# Redesigning a nanobody against ClpS, step by step

The target is the ATP-dependent Clp protease adapter protein ClpS from Nitrosomonas eutropha.

Target sequence: MAANNRNPESVIEKGKTRLTPPPLYKVILINDDFTPMDFVVKVLRHFFFMDEEMATRIMLKIHTEGAGICGTYPGDIAATKVQQVNEFSKQNQHPLMCVMEKE

Starting nanobody, numbered sequentially along the chain: QVQLQESGGGLVQPGGSLRLSCAASGFTLRDYLSYWVRQAPGEGREWVSVITSSDGSTYYADSVKGRFTIARDNVKNTLYLLMDSLKSDDTAVYYCAAIRVDGPFSPADQHWGQGTQVTVSS

Structure prediction before any mutation:
């Protein structure tokens, strides 16, 4: 048993920040037949800070085309928005699904 | 010709297992966000599980977490749903779908299968 020379110090990144920009993620809502259209507008306004006109346009795109991008964010922010939207939808008993996909 | 085709549904007893398949033709499934939805009798469509195109991240509805597994075979161009510990509440028509959205104002490219029936009954 000589091949495994891993110890915690040898695999720990020394706190260096990488110089490449962090990846961005699209936050996407997926259409379903159950979630009311006005709830989708509420989600877009509250979590993605759209005004009524933009939120309505994006909601209609989601409804007619099957999904829509709500915004693009760094990974930790995108993950937070996905979690908040999915939890809000669950609390309101709607199956609306939010996902994130790397750009 | 672009197509998604589900198979593998059937009648199963509670506690049983099924594997659903969704074969894609006419497009490359890996380039799409792919997902399963289900429609129980008299109900709307409910999402079940998603696998993303980029890093293959997976998402599950709470009602199926720990029991269902989504997988994609890029060589066979096929999406799977492995369903374990089936309950009567899982009875539904299961549809696979694939969508690609490149920008907030770009048209989405969406494809649906025709569905496969899963019935969980004693």
């Amino acid at each position: 048993m000589a091949a495994n020379n891993r110890n915690p110090e040898s695999v720990i990144e020394k706190g260096k920040t990488r110089l490449t920009p962090p990846p961005l993620y699209k936050v996407i809502l997926i259409n379903d037949d159950f979630t009311p259209m006005d709830f989708v507008v509420k989600v877009l306004r509250h979590f993605f800070f759209m005004d009524e006109e933009m939120a309505t346009r994006i909601m209609l795109k989601i409804h007619t085309e099957g999904a829509g991008i709500c915004g693009t964010y760094p990974g930790d922010i995108a993950a937070t928005k996905v979690q908040q939207v999915n939890e809000f939808s669950k609390q309101n008993q709607h199956p609306l699904m939010c996902v994130m996909e790397k750009e | 010709q672009v197509q998604l085709q589900e198979s593998g549904g059937g009648l199963v007893q509670p506690g049983g297992s099924l594997r659903l398949s969704c074969a894609a033709s006419g497009f490359t499934l890996r380039d799409y966000l792919s997902y399963w939805v289900r429609q129980a009798p008299g109900e709307g469509r409910e999402w079940v599980s998603v696998i993303t195109s980029s890093d293959g991240s997976t998402y599950y509805a709470d009602s199926v977490k720990g029991r269902f597994t989504i997988a994609r075979d890029n060589v066979k161009n096929t999406l799977y749903l492995l369903m374990d510990s089936l309950k009567s509440d899982d009875t539904a028509v299961y549809y696979c779908a694939a969508i690609r959205v490149d920008g907030p104002f770009s048209p989405a490219d969406q494809h649906w299968g025709q569905g496969t029936q899963v019935t969980v009954s004693s």

All structures and binding changes here are computed predictions, and none has been measured in the lab.

## Step 1: S53->R, P104->W, F105->E

In the binder's CDR2, S53 hydrogen-bonds to target E101. In CDR3, P104 rests against target I69 and F105 against target M54.

Predicted affinity is about the same, so the starting design remains the current lead. R53 forms a salt bridge with target E101 but sits near the target's positive K26. W104 spreads across target M54, I58 and I69, while E105 finds no lasting partner and binder S106 loses its backbone hydrogen bond to target K61. Gains and losses may cancel.

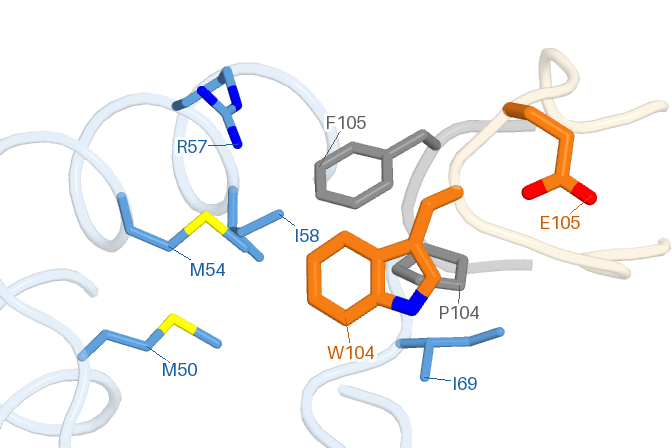
P104->W and F105->E near target M54, R57, I58 and I69, with old side chains gray, new ones orange and target residues blue. Throughout, dashed lines are the polar contacts of just the one model drawn; a bond that most other predictions lack is treated as absent in the text.

## Step 2: Y59->R

Y59 in CDR2 lies against target V99 and hydrogen-bonds to the backbone of target M100.

Predicted affinity rises sharply, and this design becomes the current lead. R59 gives up the tyrosine's contacts and leans on target M97. Its long, flexible side chain may fit this spot more easily, but the contacts do not explain so large a gain.

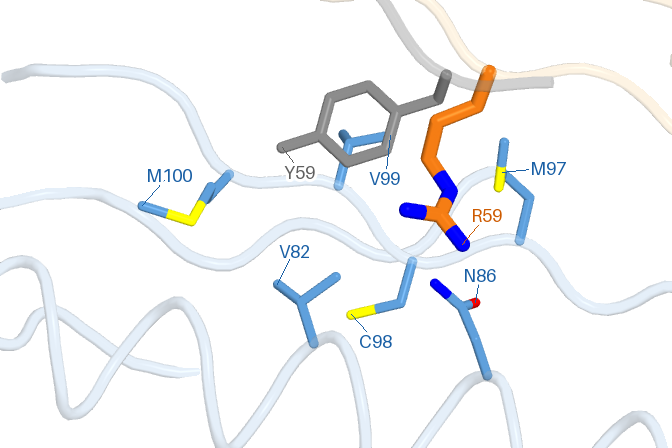
Y59->R beside target M97, C98, V99 and M100.

## Step 3: S34->T, V101->F, Q110->V

S34 in CDR1 has no stable contact. In CDR3, V101 touches target A67 and I69 and makes a backbone hydrogen bond to target K26, while Q110 grazes target E65 and G66.

The design ranks better, and all three mutations carry forward. F101 loses the hydrogen bond but covers target I28, A67, G68 and I69. T34 stays unengaged, and V110 only brushes target E65. Elsewhere, binder Y35 gains a hydrogen bond to the backbone of target G66. A broad ring plausibly suits this nonpolar strand surface, though this step cannot apportion credit.

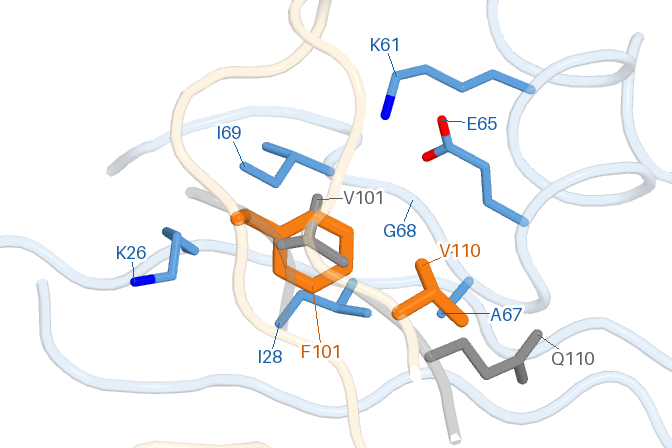
V101->F and Q110->V with target I28, E65, A67, G68 and I69.

## Step 4: S57->F, R59->Y, D102->T

Neither S57 in CDR2 nor D102 in CDR3 holds a steady contact. Binder R59, which reverts to tyrosine, sits against target M97.

Computed binding goes up, making this the current lead. Y59 recovers its original contacts, F57 skims target M100, and T102 has no regular partner. Binder D55 gains a hydrogen bond to the backbone of target K102, and binder D62 a salt bridge with target K90. The mutations' effects cannot be separated, but arginine at 59 appears dispensable in this setting.

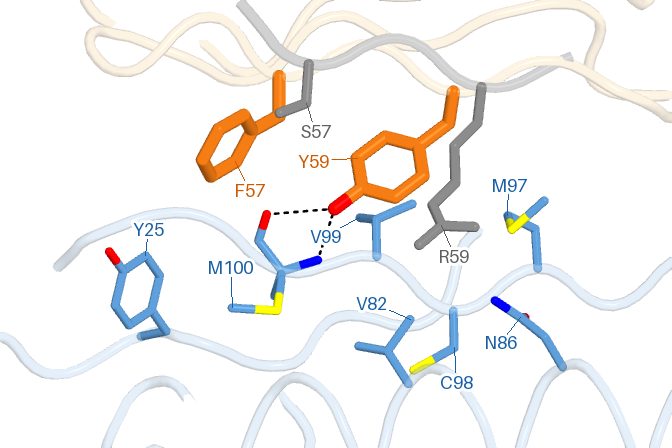
R59->Y and S57->F near target Y25, M97, V99 and M100.

## Step 5: F105->D, S106->Q, V110->R

Within CDR3, F105 lies along the target helix at M54, R57 and I58. The S106 backbone hydrogen-bonds to target K61, and V110 just reaches target E65.

Predicted affinity is much lower, and the mutations are dropped. R110 hydrogen-bonds to the target backbone at T64 and E65, and Q106 keeps the backbone bond, but D105 disengages and binder Y35 loses its bond to target G66. Lost nonpolar packing may contribute, although the combination in step 1 tolerates an acid at 105.

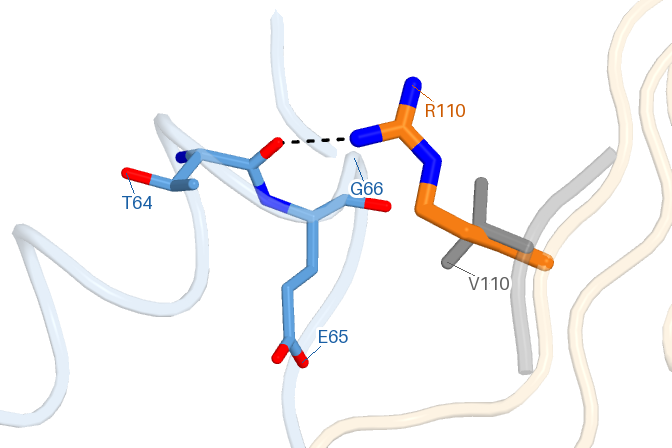
V110->R beside target T64, E65 and G66.

## Step 6: F101->V

Binder F101, which spans target I28, A67, G68 and I69, returns to valine.

This is predicted to weaken binding greatly, so phenylalanine stays. V101 regains the backbone hydrogen bond to target K26, but its packing shrinks to target I69, and binder Y35 again lets go of target G66. This isolated mutation supports F101 as a contributor in step 3, probably because valine is too small to cover the patch.

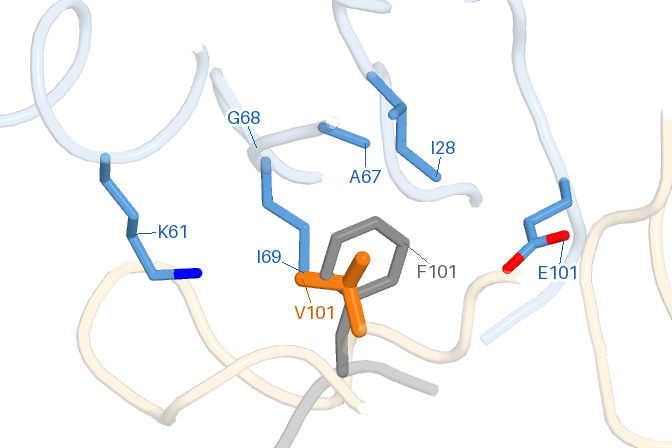
F101->V against target I28, A67, G68 and I69.

## Step 7: D55->V, F101->V, F105->L

D55 in CDR2 hydrogen-bonds to the backbone of target K102, close to the like-charged target E101. Binder F101 covers the strand patch, and F105 the helix.

The variant ranks far worse and is set aside. V55 only grazes target E9, V101 touches target I28 and I69, and L105 touches target M54 and R57. Given step 6, losing the ring at 101 could be enough to explain the drop, masking any benefit from relieved charge repulsion.

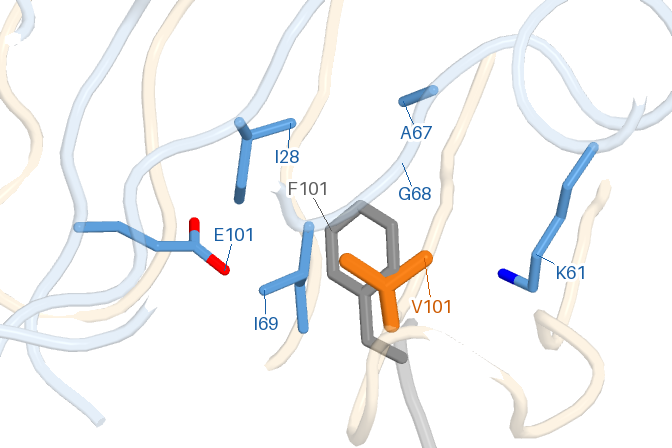
F101->V with target I28, K61, A67, G68 and I69.

## Step 8: S106->G

S106 in CDR3 reaches target K61 through a backbone hydrogen bond.

Computed binding goes down, and serine is kept. G106 makes the same bond, though binder Y35 loses its link to target G66. Glycine allows more backbone conformations, so it may loosen the loop that presents the binder's nonpolar side chains.

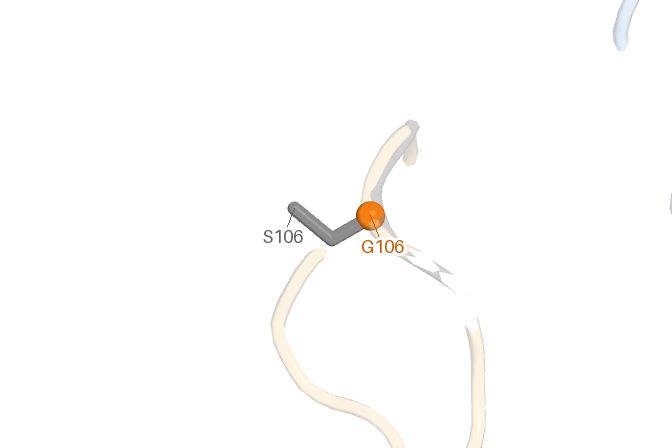
S106->G, with no target residue near enough to draw.

## Step 9: F101->L

Leucine replaces the CDR3 ring that lies over target I28, A67, G68 and I69.

Predicted affinity falls steeply, leaving the current lead in place. L101 touches the same residues and adds a backbone hydrogen bond to target K26, but the bond from binder Y35 to target G66 disappears. Being nonpolar seems insufficient: a flat ring probably fits this surface more closely than a branched chain.

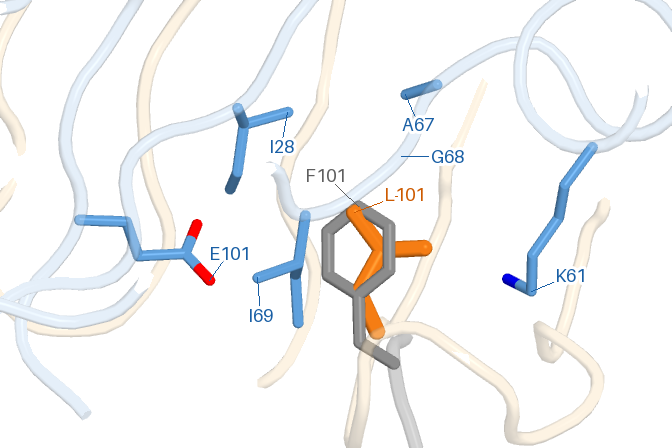
F101->L over target I28, A67, G68 and I69.

## Step 10: F57->S, F101->V, V110->Y

Binder F57 and V110 lightly touch target M100 and E65, respectively, while F101 sits on the strand patch.

The design ranks much worse and is discarded. It has no reliable predicted placement, so new contacts cannot be read. F101->V is a likely contributor, since it is costly on its own.

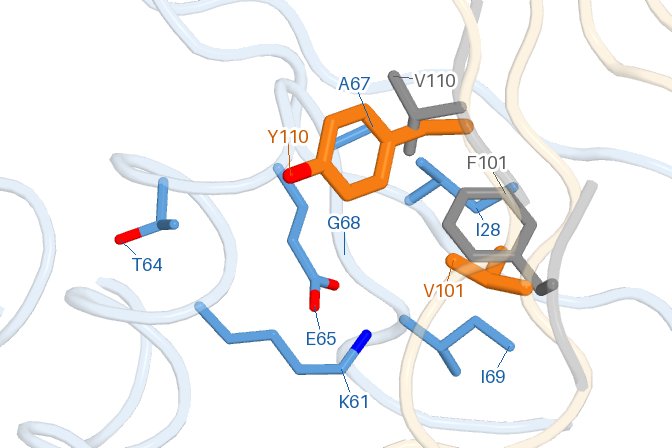
F101->V and V110->Y with target I28, T64, E65 and I69.

## Step 11: L33->W

L33 in CDR1 rests against target E101.

Computed binding goes down sharply, so leucine stays. The prediction no longer settles on a trustworthy binding position. Tryptophan may be too bulky for the space beside the target strand, but there are no dependable contacts to confirm this.

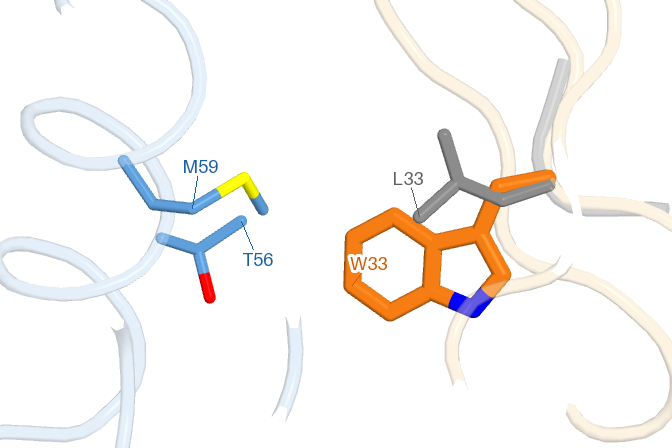
L33->W near target T56 and M59, with the old binder laid onto the new pose.

## Step 12: A108->P

The backbone of A108 in CDR3 hydrogen-bonds to target E65.

Predicted affinity is far lower, and the mutation is rejected. P108 touches target E65 without the hydrogen bond, while binder Y35 and P104 lose their contacts with target G66 and I69, respectively. Proline lacks an amide hydrogen and restricts the backbone, which likely both removes the bond and shifts the loop.

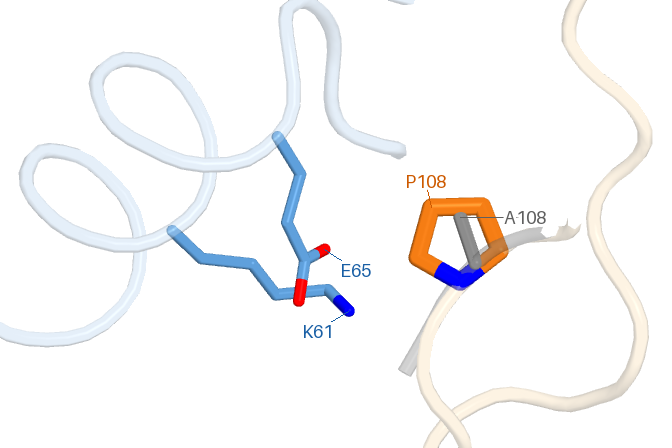
A108->P beside target K61 and E65.

## Step 13: S106->D

An acid replaces binder S106, whose backbone bonds to target K61.

The mutation is predicted to weaken binding and is not kept. D106 preserves the backbone bond but forms no salt bridge with the lysine, and binder F105 loses contact with target R57. As with glycine, a subtle effect on loop shape is plausible, though the contacts do not settle the cause.

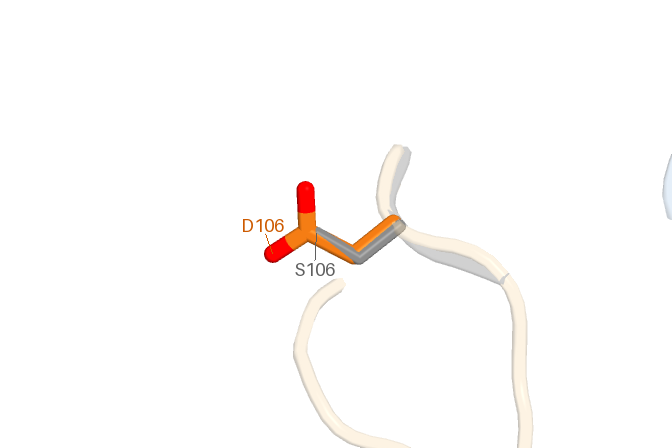
S106->D, with no target residue within drawing range.

## Step 14: F105->L

F105 in CDR3 lies on the helix formed in part by target M54, R57 and I58.

Computed binding is essentially unchanged, and the current lead keeps phenylalanine. L105 reaches the same helix residues. This surface seems to accept either nonpolar shape, whereas the identical swap at binder position 101 is very costly.

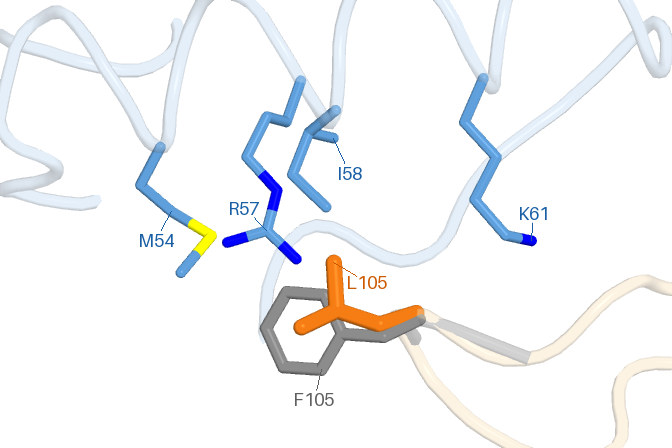
F105->L along target M54, R57, I58 and K61.

## Step 15: T52->I, F105->W, A108->K

T52 in CDR2 touches target E101. In CDR3, F105 contacts the target helix and the A108 backbone bonds to target E65.

Predicted affinity falls a long way, and none of the mutations is retained. The binder's placement becomes too uncertain to interpret. Each new side chain is larger, so crowding is possible, but no single mutation can be blamed.

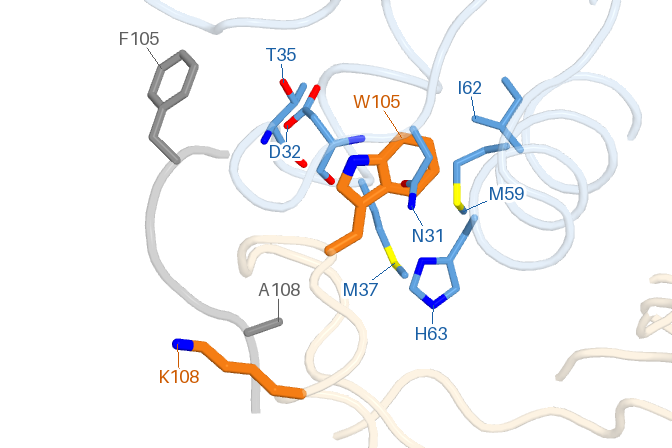
F105->W and A108->K near target D32, M37, M59 and H63, with the old binder laid onto the new pose.

## Step 16: F101->K, G103->L, S106->W

In CDR3, F101 covers the strand patch, G103 brushes target K61 and I69, and the S106 backbone bonds to target K61.

This combination ranks far worse, so the current lead stands. No credible binding arrangement emerges. Putting a charge on the nonpolar patch is probably unfavorable, and added bulk at 103 and 106 may also distort the loop.

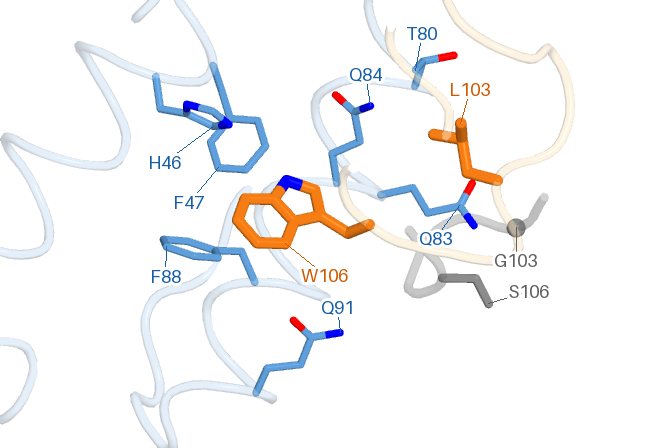
S106->W and G103->L near target H46, F47, Q84 and F88, with the old binder laid onto the new pose.

## Step 17: R30->S, S53->A, S106->Q

R30 in CDR1 has no persistent contact. Binder S53 hydrogen-bonds to target E101 through side chain and backbone, and the S106 backbone bonds to target K61.

Predicted affinity holds about level, and the current lead is unchanged. A53 and Q106 preserve the backbone bonds, suggesting that the hydroxyl at 53 is expendable. Glutamine at 106 also seems tolerable, which points toward the other mutations as the source of the drop in step 5.

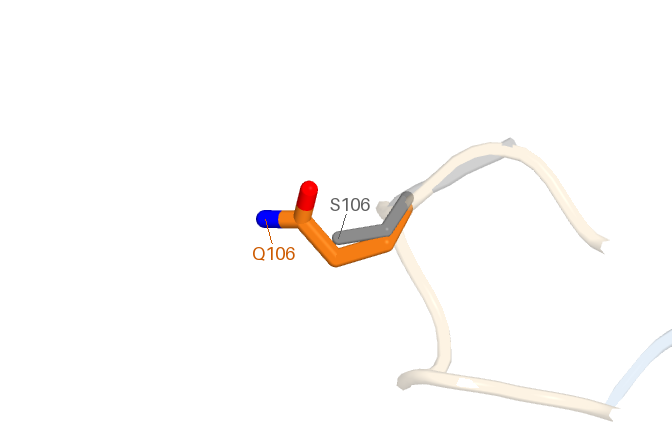
S106->Q, with no target residue close enough to appear.

## Step 18: R30->S, F57->S, A108->P

Binder R30 has no regular partner, F57 skims target M100, and the A108 backbone bonds to target E65.

The set is predicted to weaken binding severely and is dropped. Neither serine engages the target steadily, and P108 again touches target E65 without a hydrogen bond. Binder Y35 also loses its bond to target G66. The resemblance to step 12 suggests that proline could account for the result.

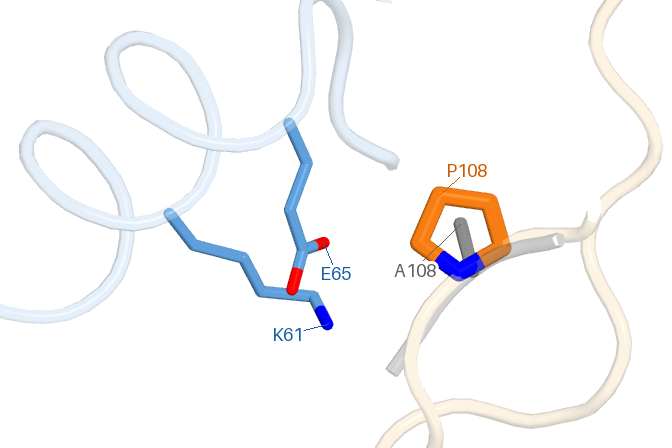
A108->P next to target K61 and E65.

## Step 19: P104->W, F105->D, A108->H

Along CDR3, P104 touches target I69, F105 lies on the target helix, and A108 hydrogen-bonds to target E65.

Computed binding goes down steeply, and the current lead is retained. Yet W104 reaches target M50, M54, I69, C70 and G71, D105 forms a salt bridge with target R57, and H108 keeps the backbone bond while touching target K61. Meanwhile, binder Y35, E46 and D55 lose contacts with target G66, F34 and K102, respectively. The local gains may come at the expense of the wider fit.

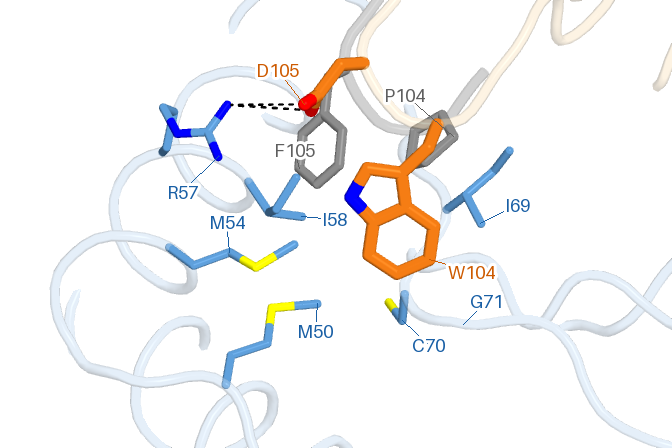
P104->W and F105->D among target M50, M54, R57, I69 and C70.

## The resulting design and what ClpS wants

The best design overall comes from step 4 and ranks far better than the start, with a moderately confident predicted interface. It carries S34->T, S57->F, V101->F, D102->T and Q110->V.

Final sequence: QVQLQESGGGLVQPGGSLRLSCAASGFTLRDYLTYWVRQAPGEGREWVSVITSSDGFTYYADSVKGRFTIARDNVKNTLYLLMDSLKSDDTAVYYCAAIRFTGPFSPADVHWGQGTQVTVSS

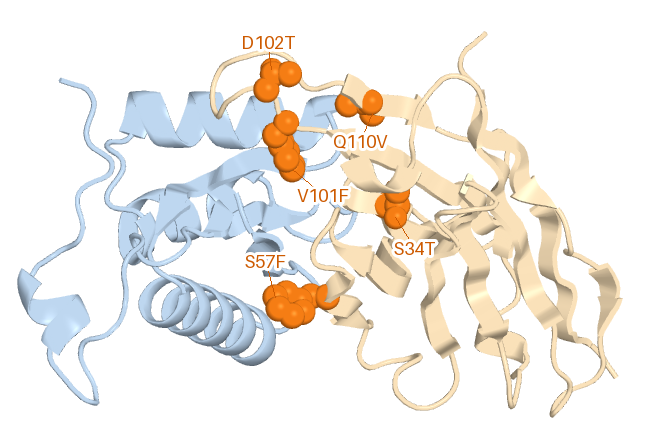
The whole final complex, with the target pale blue, the binder pale orange and side chains that differ from the start as orange spheres.

The predictions most clearly favor phenylalanine at binder position 101, covering target I28, A67, G68 and I69. Valine and leucine are both poor substitutes. At binder 105, phenylalanine or leucine suits the helix surface at target M54, R57 and I58. Acids there appear only in combinations, with mixed outcomes.

Around this packing, the predictions favor a CDR3 that keeps its backbone hydrogen bonds, with serine at 106 facing target K61 and alanine at 108 facing target E65. The bond from binder Y35 to target G66 vanishes in many lower-ranked variants, so it may signal a well-seated binder.

The rest of the modelled interface rests on nonpolar packing by binder W47 and V50 around target I30, binder Y59 at target V99 and M100, and polar contacts from binder R45, S53, D55 and D62. Arginine also works at 59 in the starting background, and the framework positions are untested.

The predictions argue against losing the ring at binder 101, proline at 108, tryptophan at 33, and glycine or aspartate at 106. They also give little reason to add bulk or a salt bridge when doing so disturbs the contacts already in place.